# Tuning a minibinder against an FGGY carbohydrate kinase domain

One arginine on the target lay where a strand and a helix of the binder converged, offering its backbone to the strand and its charged side chain to the helix. The target was a carbohydrate kinase FGGY N-terminal domain-containing protein from Paracoccaceae, and the starting design was a 65-residue minibinder.

Target sequence: MSSFAGIDLGSSGIKIALVDEEGTCLATASRRSQVDIPRPGWSQQDPEQWWALTKDIFDELAAGHPEIMAGLSGVSLSGHMLGQVLLDENDRPTTPCMLWNDQRSLAECDELLERVPDIGWRTNGQPDPGLTAPKLLWLVVS

Starting binder: MRRKIKRGDKLIMLNFETFRDSDGNLVPFDAEIRHTDDGLHVYVLGSDPDVDPDSFEDILNKILR

Folding the sequences together gives this model.
């Protein structure tokens, strides 16, 4: 009777599975998404694409499985590893999301080591362009 | 160069990054990072209210200053 939705927000696509209380899959739907590579080493997506595609998938599920959707009792979401989204004061995305494999902030990784020499201990690793701090520095400086 | 982050903007961090807290423990957390008049402030998201983001906030503010 009760159903639940699991949303997988991946870089290649978005998938929603409707499951019952025991975790048995009742229905699925998905959409492919596109990764934008405007320059070598860049890898980004528009968060508005994620929202639009997610709505499309739920519309399909509602049309094809209205009784399952009427019983929807919960939603769970799994997103991009190491993903960061910049929003303005109205909760609107302002820049594309840099994905885990985006390399544009490599120089900022070096600058972080200069500014915060113990960053490797504090974050359990060398700065990496997939992480928040180098991306944030890139966003502030560039 | 035009700044991409303005006062009132927020950055939502949803990932498995880990940072040492004030006790030296490595902890993962999700966060909202807000740009305010006195710098970047980190607000921990999720169900663990005991996570203290001060060490991460310090790192972020050193990149602004």
């Amino acid at each position: 009777m009760s159903s639940f939705a699991g949303i997988d927000l991946g870089s290649s696509g978005i998938k929603i599975a409707l499951v019952d209380e025991e975790g048995t899959c009742l229905a699925t739907a998905s959409r492919r998404s596109q990764v934008d590579i405007p320059r070598p080493g860049w890898s980004q997506q528009d968060p508005e694409q994620w929202w639009a595609l997610t709505k499309d998938i739920f519309d399909e599920l509602a049309a094809g499985h209205p009784e399952i959707m009427a019983g929807l009792s919960g939603v769970s979401l799994s997103g991009h590893m190491l993903g960061q989204v910049l929003l303005d004061e109205n909760d609107r995305p302002t820049t594309p999301c840099m994905l885990w494999n985006d390399q544009r902030s490599l120089a900022e990784c070096d600058e972080l080591l200069e500014r915060v020499p113990d960053i490797g201990w504090r974050t359990n690793g060398q700065p990496d362009p997939g992480l928040t701090a180098p991306k944030l520095l890139w966003l502030v400086v560039s | 160069m035009r700044r991409k982050i303005k006062r009132g903007d927020k950055l939502i961090m949803l990932n498995f990054e880990t940072f040492r807290d004030s006790d030296g423990n490595l902890v993962p957390f999700d966060a909202e990072i807000r740009h305010t008049d006195d710098g970047l402030h980190v607000y921990v998201l999720g169900s663990d209210p005991d996570v203290d983001p001060d060490s991460f906030e310090d790192i972020l503010n050193k990149i602004l200053r």

Every gain, loss and neutral result described here was a computational estimate, as was every structure; none was measured. Each round applied mutations to the parent, meaning the best binder so far. Mutated residues always belonged to the binder, and the partners they touched to the target.

## The N-terminal loop and the surroundings of target R122

Round 1 tested K4R+E17V+R65S. K4 had rested on target W138 and L139, with a backbone hydrogen bond to L139. E17 had hydrogen-bonded to Q84 and T132 while lying against L131, and R65 had only grazed R115. The variant was predicted to bind far worse, and no reliable complex emerged. Valine cannot reproduce glutamate's side-chain hydrogen bonds, which made E17V a plausible cause, though it was not tested alone.

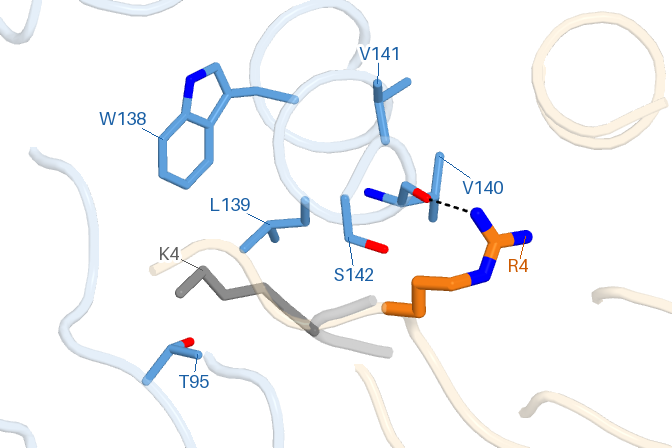
The K4R site near target W138 and L139, with the old side chain in gray, the new one in orange and target residues in blue. In every panel, a dashed line is a polar contact in that particular model; the text follows the consensus of the predictions, so the two can differ.

Round 2 introduced L11I+F16L+R20Q. L11 had lain across target Q84, V85 and L86, and F16 had brushed M81. R20 had packed against W121 and R122, the arginine between the binder's strand and helix, and hydrogen-bonded to both their backbones. These mutations were expected to hurt badly, leaving the binder's placement uncertain. Glutamine, shorter and uncharged, may have been unable to span the surface that arginine covered.

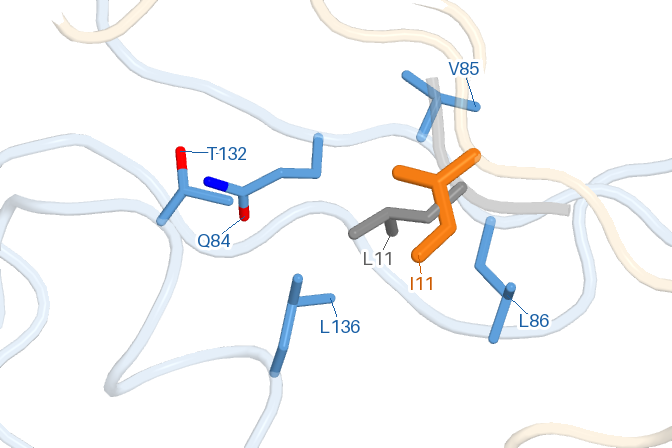
The L11I site beside target Q84, V85 and L86.

Round 3 combined M1Q+K4R+S55N. M1 had made marginal contact with target V141, K4 had sat on W138 and L139, and S55, in the binder's helix, had hydrogen-bonded to R122. This design was predicted to bind better and became the parent. Q1 had no lasting partner, and R4 only skimmed L139, V141 and S142. N55, however, packed against R122 and hydrogen-bonded to its side chain and backbone. An amide can both donate and accept hydrogen bonds, which may have suited this spot, but the gain belonged to the combination.

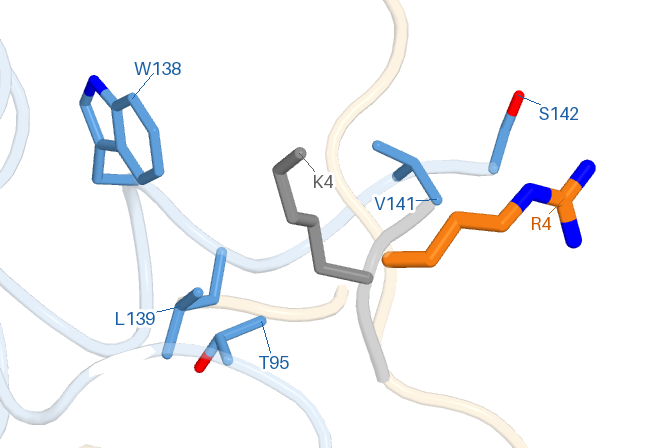
The K4R site with target L139, V141 and S142.

Round 4 made E17L+D58M, replacing the glutamate that bonded to target Q84 and T132 and the aspartate that formed a salt bridge with R122. Predicted binding was far worse. No trustworthy pose was found, plausibly because both mutations offered hydrophobic side chains to polar partners.

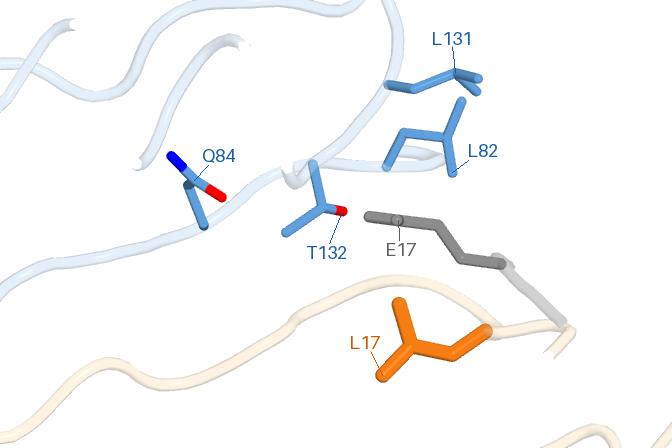
The E17L site among target Q84, L131 and T132.

In round 5, R4F+D58W put aromatic rings in place of R4, loosely touching target L139, V141 and S142, and D58, paired with R122. The pair was expected to hurt severely, and the complex could not be modelled with confidence. As in round 4, losing the negative charge beside R122 was a reasonable suspect, although added bulk could also have mattered.

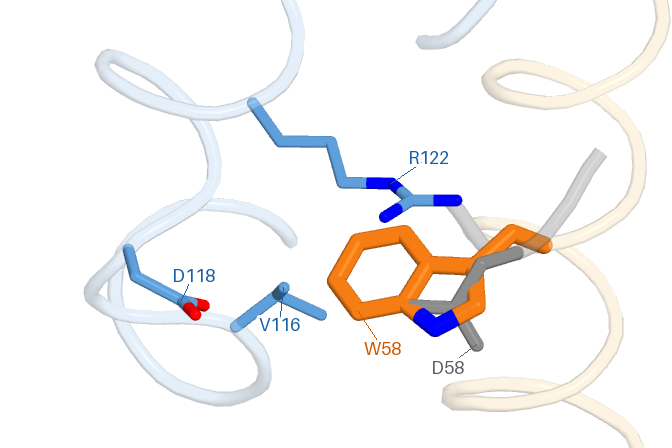
The D58W site near target V116, D118 and R122.

Round 6 tried R20S+L26E+I59L. R20 had held target W121 and R122, L26 had leaned on N124, and I59 had packed against I119 and R122. The variant was predicted to bind far worse, with no dependable binding geometry. Shortening one side chain, charging another and reshaping a third may have disturbed too much of the same patch.

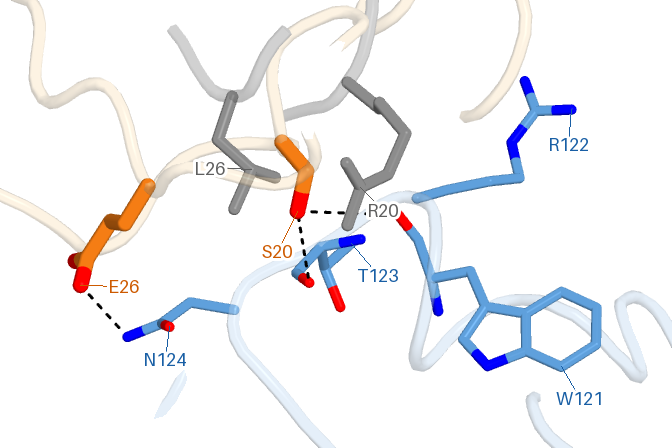
The R20S and L26E sites along target W121, R122, T123 and N124.

## The first strand, its adjoining loop and the helix tip

Round 7 made the single mutation F16K, at a loop position that packed against target H80 in the parent. It was expected to help and was carried forward. K16 had no persistent target contact, and binder N55 lost its hydrogen bond to the R122 backbone, so the contacts did not explain the gain. Perhaps this loop position simply suited a side chain that was comfortable in water.

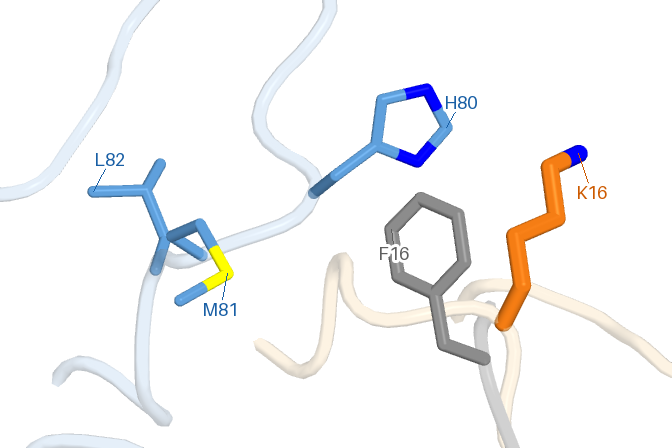
The F16K site near target H80, M81 and L82.

Round 8 brought K10M+R20E. K10 had formed a backbone hydrogen bond with target L87 and a salt bridge with D91, while R20 had engaged W121 and R122. The result was predicted to bind far worse. M10 kept its backbone bond and packed against L87, but the salt bridge was gone. E20 retained only the backbone pairing with R122, and binder I63 left L136. New contacts from binder L14 to G83 and N15 to L82 evidently did not compensate. Backbone pairing seemed insufficient without the side-chain interactions around it.

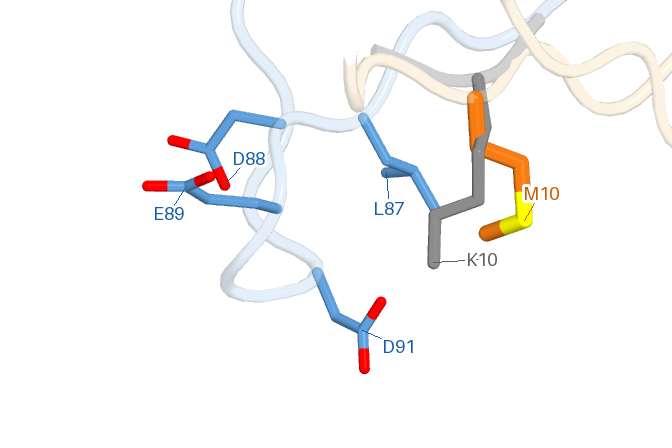
The K10M site beside target L87 and D91.

Round 9 paired M13L+L64Y. M13 had rested on target Q84 and T132, and L64, at the helix tip, on V140. Together they were expected to hurt greatly. L13 kept the same partners, while Y64 added L136 and L137, with a hydrogen bond to the L137 backbone. The whole binder shifted, however: its L14 gained contacts with target W50, L82 and G83, but its F19, L26 and F56 parted from T123, N124 and T132, respectively. Accommodating the larger tyrosine may have cost packing elsewhere.

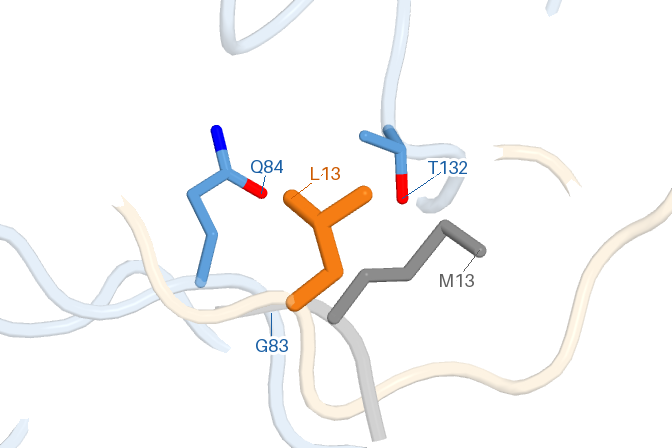
The M13L site with target G83, Q84 and T132.

Round 10 tested I12V+E17F+I59L. I12 had paired with the backbone of target V85 and touched L87, E17 had bonded to Q84 and T132, and I59 had contacted I119 and R122. Binding was predicted to be far worse, and the binder found no convincing position. Two of the mutations were conservative, so suspicion again fell on the loss of glutamate's hydrogen bonds, without clearing the others.

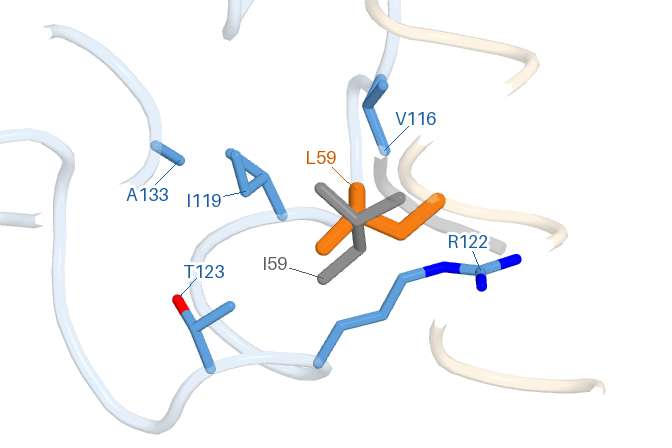
The I59L site near target I119, R122 and T123.

In round 11, the mutations were L11I+R20W. In this parent L11 touched target Q84, V85, L86 and L136, and R20 still held W121 and R122. The design was predicted to bind worse. I11 lost V85, and W20 lay against R122 without arginine's hydrogen bonds. Elsewhere, binder L14 and N55 gained bonds to the backbones of G83 and R122, while M13 lost T132. Tryptophan apparently replaced some of arginine's packing but not its polar role.

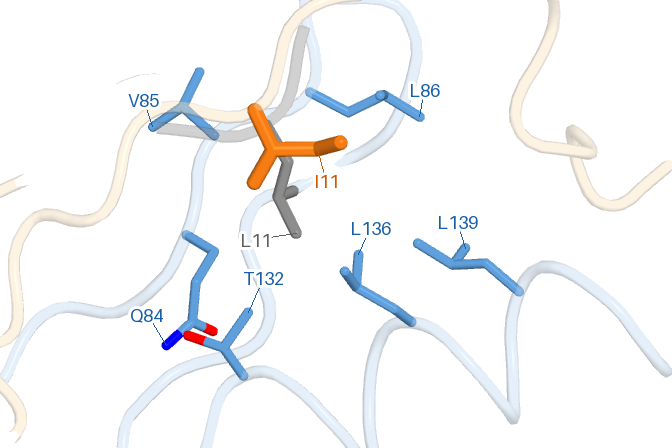
The L11I site among target Q84, V85, L86 and L136.

Round 12 changed one loop residue, L14I, where leucine had scarcely reached target G79. It was expected to make little difference, and the parent was retained. I14 had no stable partner, binder L40 gained packing against L136, and M13 lost Q84. A side chain so peripheral probably had little to win or lose from different branching.

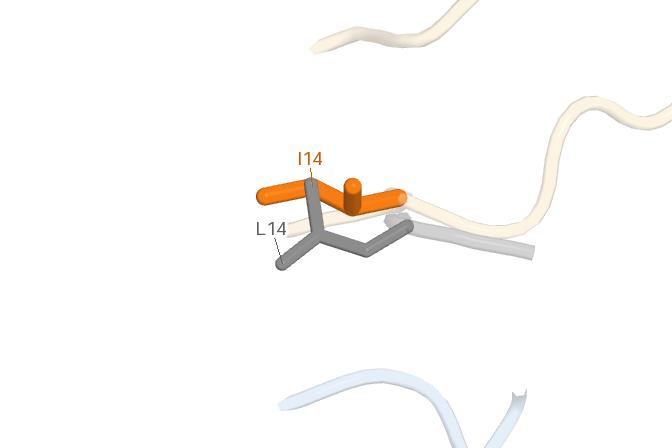
The L14I site, with no target residue close enough to be drawn.

Round 13 applied E17S+T18D+L64W. E17 had bonded to target Q84 and T132, T18 had lightly touched R122 and T123, and L64 had sat on V140. The variant was predicted to bind far worse and gave no credible pose. Serine is polar but short, so position 17 may have needed glutamate's reach or charge as well as polarity. The large ring at position 64 was another possible cause.

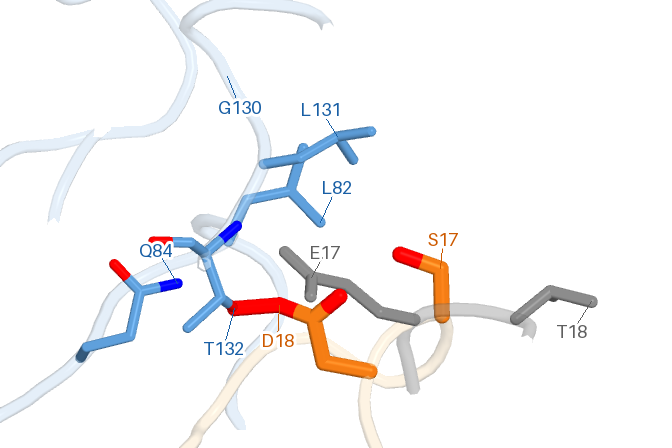
The E17S and T18D sites near target Q84, G130, L131 and T132.

## The surface around target L136 and the flanking contacts

Round 14 introduced I33V+L40F in the binder's third and fourth strands. I33 had just reached target T132, and L40 had made only slight contact with L136 in the parent. The pair was expected to help, and this design became the new parent. F40 packed against L136, which V33 also brushed. Binder N55 regained its bond to the R122 backbone, although L11, I12 and M13 lost packing against L86, L87 and T132, respectively. The ring may have filled hydrophobic space while the smaller valine made room, but neither mutation was tested separately.

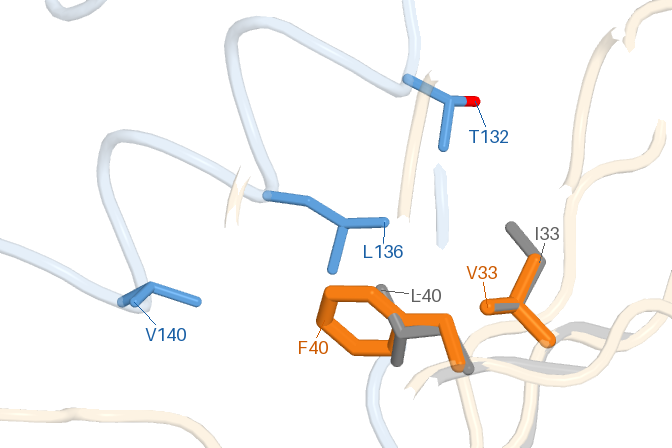
The L40F and I33V sites with target T132, L136 and V140.

Round 15 tried L11F+N15K+D30A. L11 had packed against target Q84, T132 and L136, N15 had grazed H80, Q84 and G130, and D30 had no regular partner. Predicted binding was about the same, so the parent stayed. F11 spread further, onto V85, L86, K135 and L139, while K15 skimmed G83 and A30 remained out of contact. Binder D9, I12 and M13 gained packing, but N55 lost its bond to the R122 backbone. The broader contact may have been offset by that loss or by the accompanying mutations.

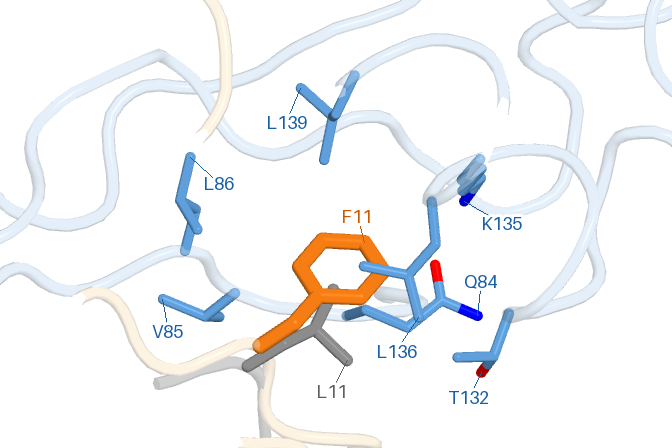
The L11F site among target Q84, L86, K135, L136 and L139.

Round 16 combined R3K+R20M+R65Y. R3 had glanced off target L139 and V140, R20 had bonded to W121 and R122, and R65 had lain at the edge of R115. The set was expected to hurt substantially. K3 packed against T95, and Y65 remained marginal. M20 kept the packing and backbone pairing with R122 but lost W121. Methionine resembles arginine's flexible stem without its hydrogen-bonding tip, which suggested that the tip mattered.

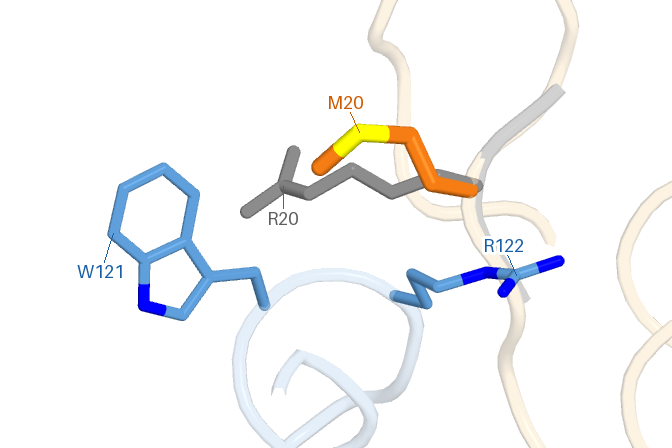
The R20M site beside target W121 and R122.

Round 17 made N15K+D38S. N15 had faint contacts with target H80, Q84 and G130, and D38 had none that persisted. This variant was predicted to bind far worse. K15 packed against L82 and S38 had no steady partner, which did not account for the drop. Because N15K had appeared in the neutral round 15, an effect of D38S on the binder's own loop was possible, as was a context-dependent cost of the lysine.

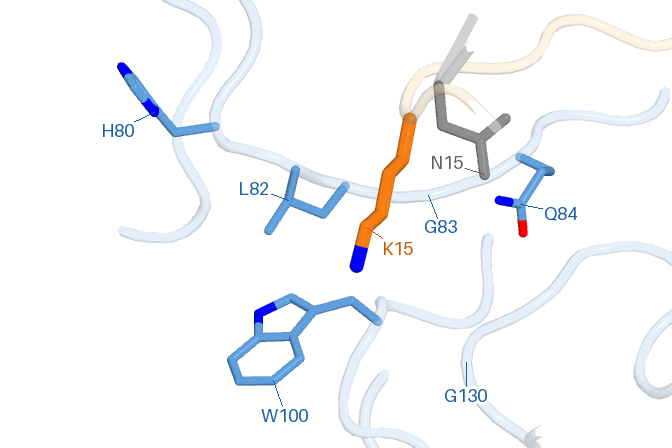
The N15K site near target H80, L82, G83 and Q84.

## The interface as a whole

The best design came from round 14 and carried M1Q+K4R+F16K+I33V+L40F+S55N, accumulated in rounds 3, 7 and 14. It was predicted to bind far better than the starting binder, with a confidently modelled interface.

Final binder: QRRRIKRGDKLIMLNKETFRDSDGNLVPFDAEVRHTDDGFHVYVLGSDPDVDPDNFEDILNKILR

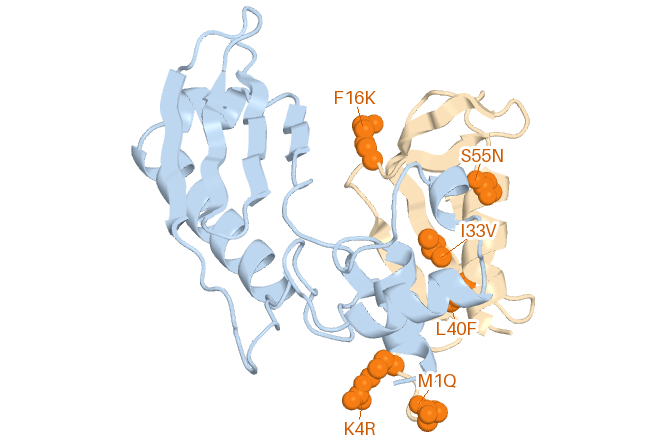
The final complex, with the target in pale blue, the binder in pale orange and side chains that differ from the start as orange spheres.

The predictions favored a binder that surrounded target R122: arginine at binder position 20 bonding to the W121 and R122 backbones, asparagine at 55, an acidic side chain at 58 and isoleucine at 59. They also favored glutamate at 17, facing target Q84 and T132. Every variant that replaced binder E17, R20, D58 or I59 was predicted to bind worse, although each carried other mutations too.

Along the first strand, the preferred designs kept binder K10 and I12 paired with the backbones of target L87 and V85, with the lysine also bridging to D91. Position 11 accommodated leucine or phenylalanine, whereas isoleucine appeared only in poorer variants. The target's hydrophobic surface at A133, L136, L137, L139 and V140 was best matched by nonpolar binder residues: I5, F40, L60, I63 and L64. At the interface edge, lysine was favored over phenylalanine at binder position 16, the only gain traced to a single mutation.

The predictions argued against trading salt bridges and side-chain hydrogen bonds for hydrophobic bulk, and against combinations that put a large aromatic ring at binder position 64. They favored added packing that left the pose and the polar contacts around target R122, Q84 and T132 intact.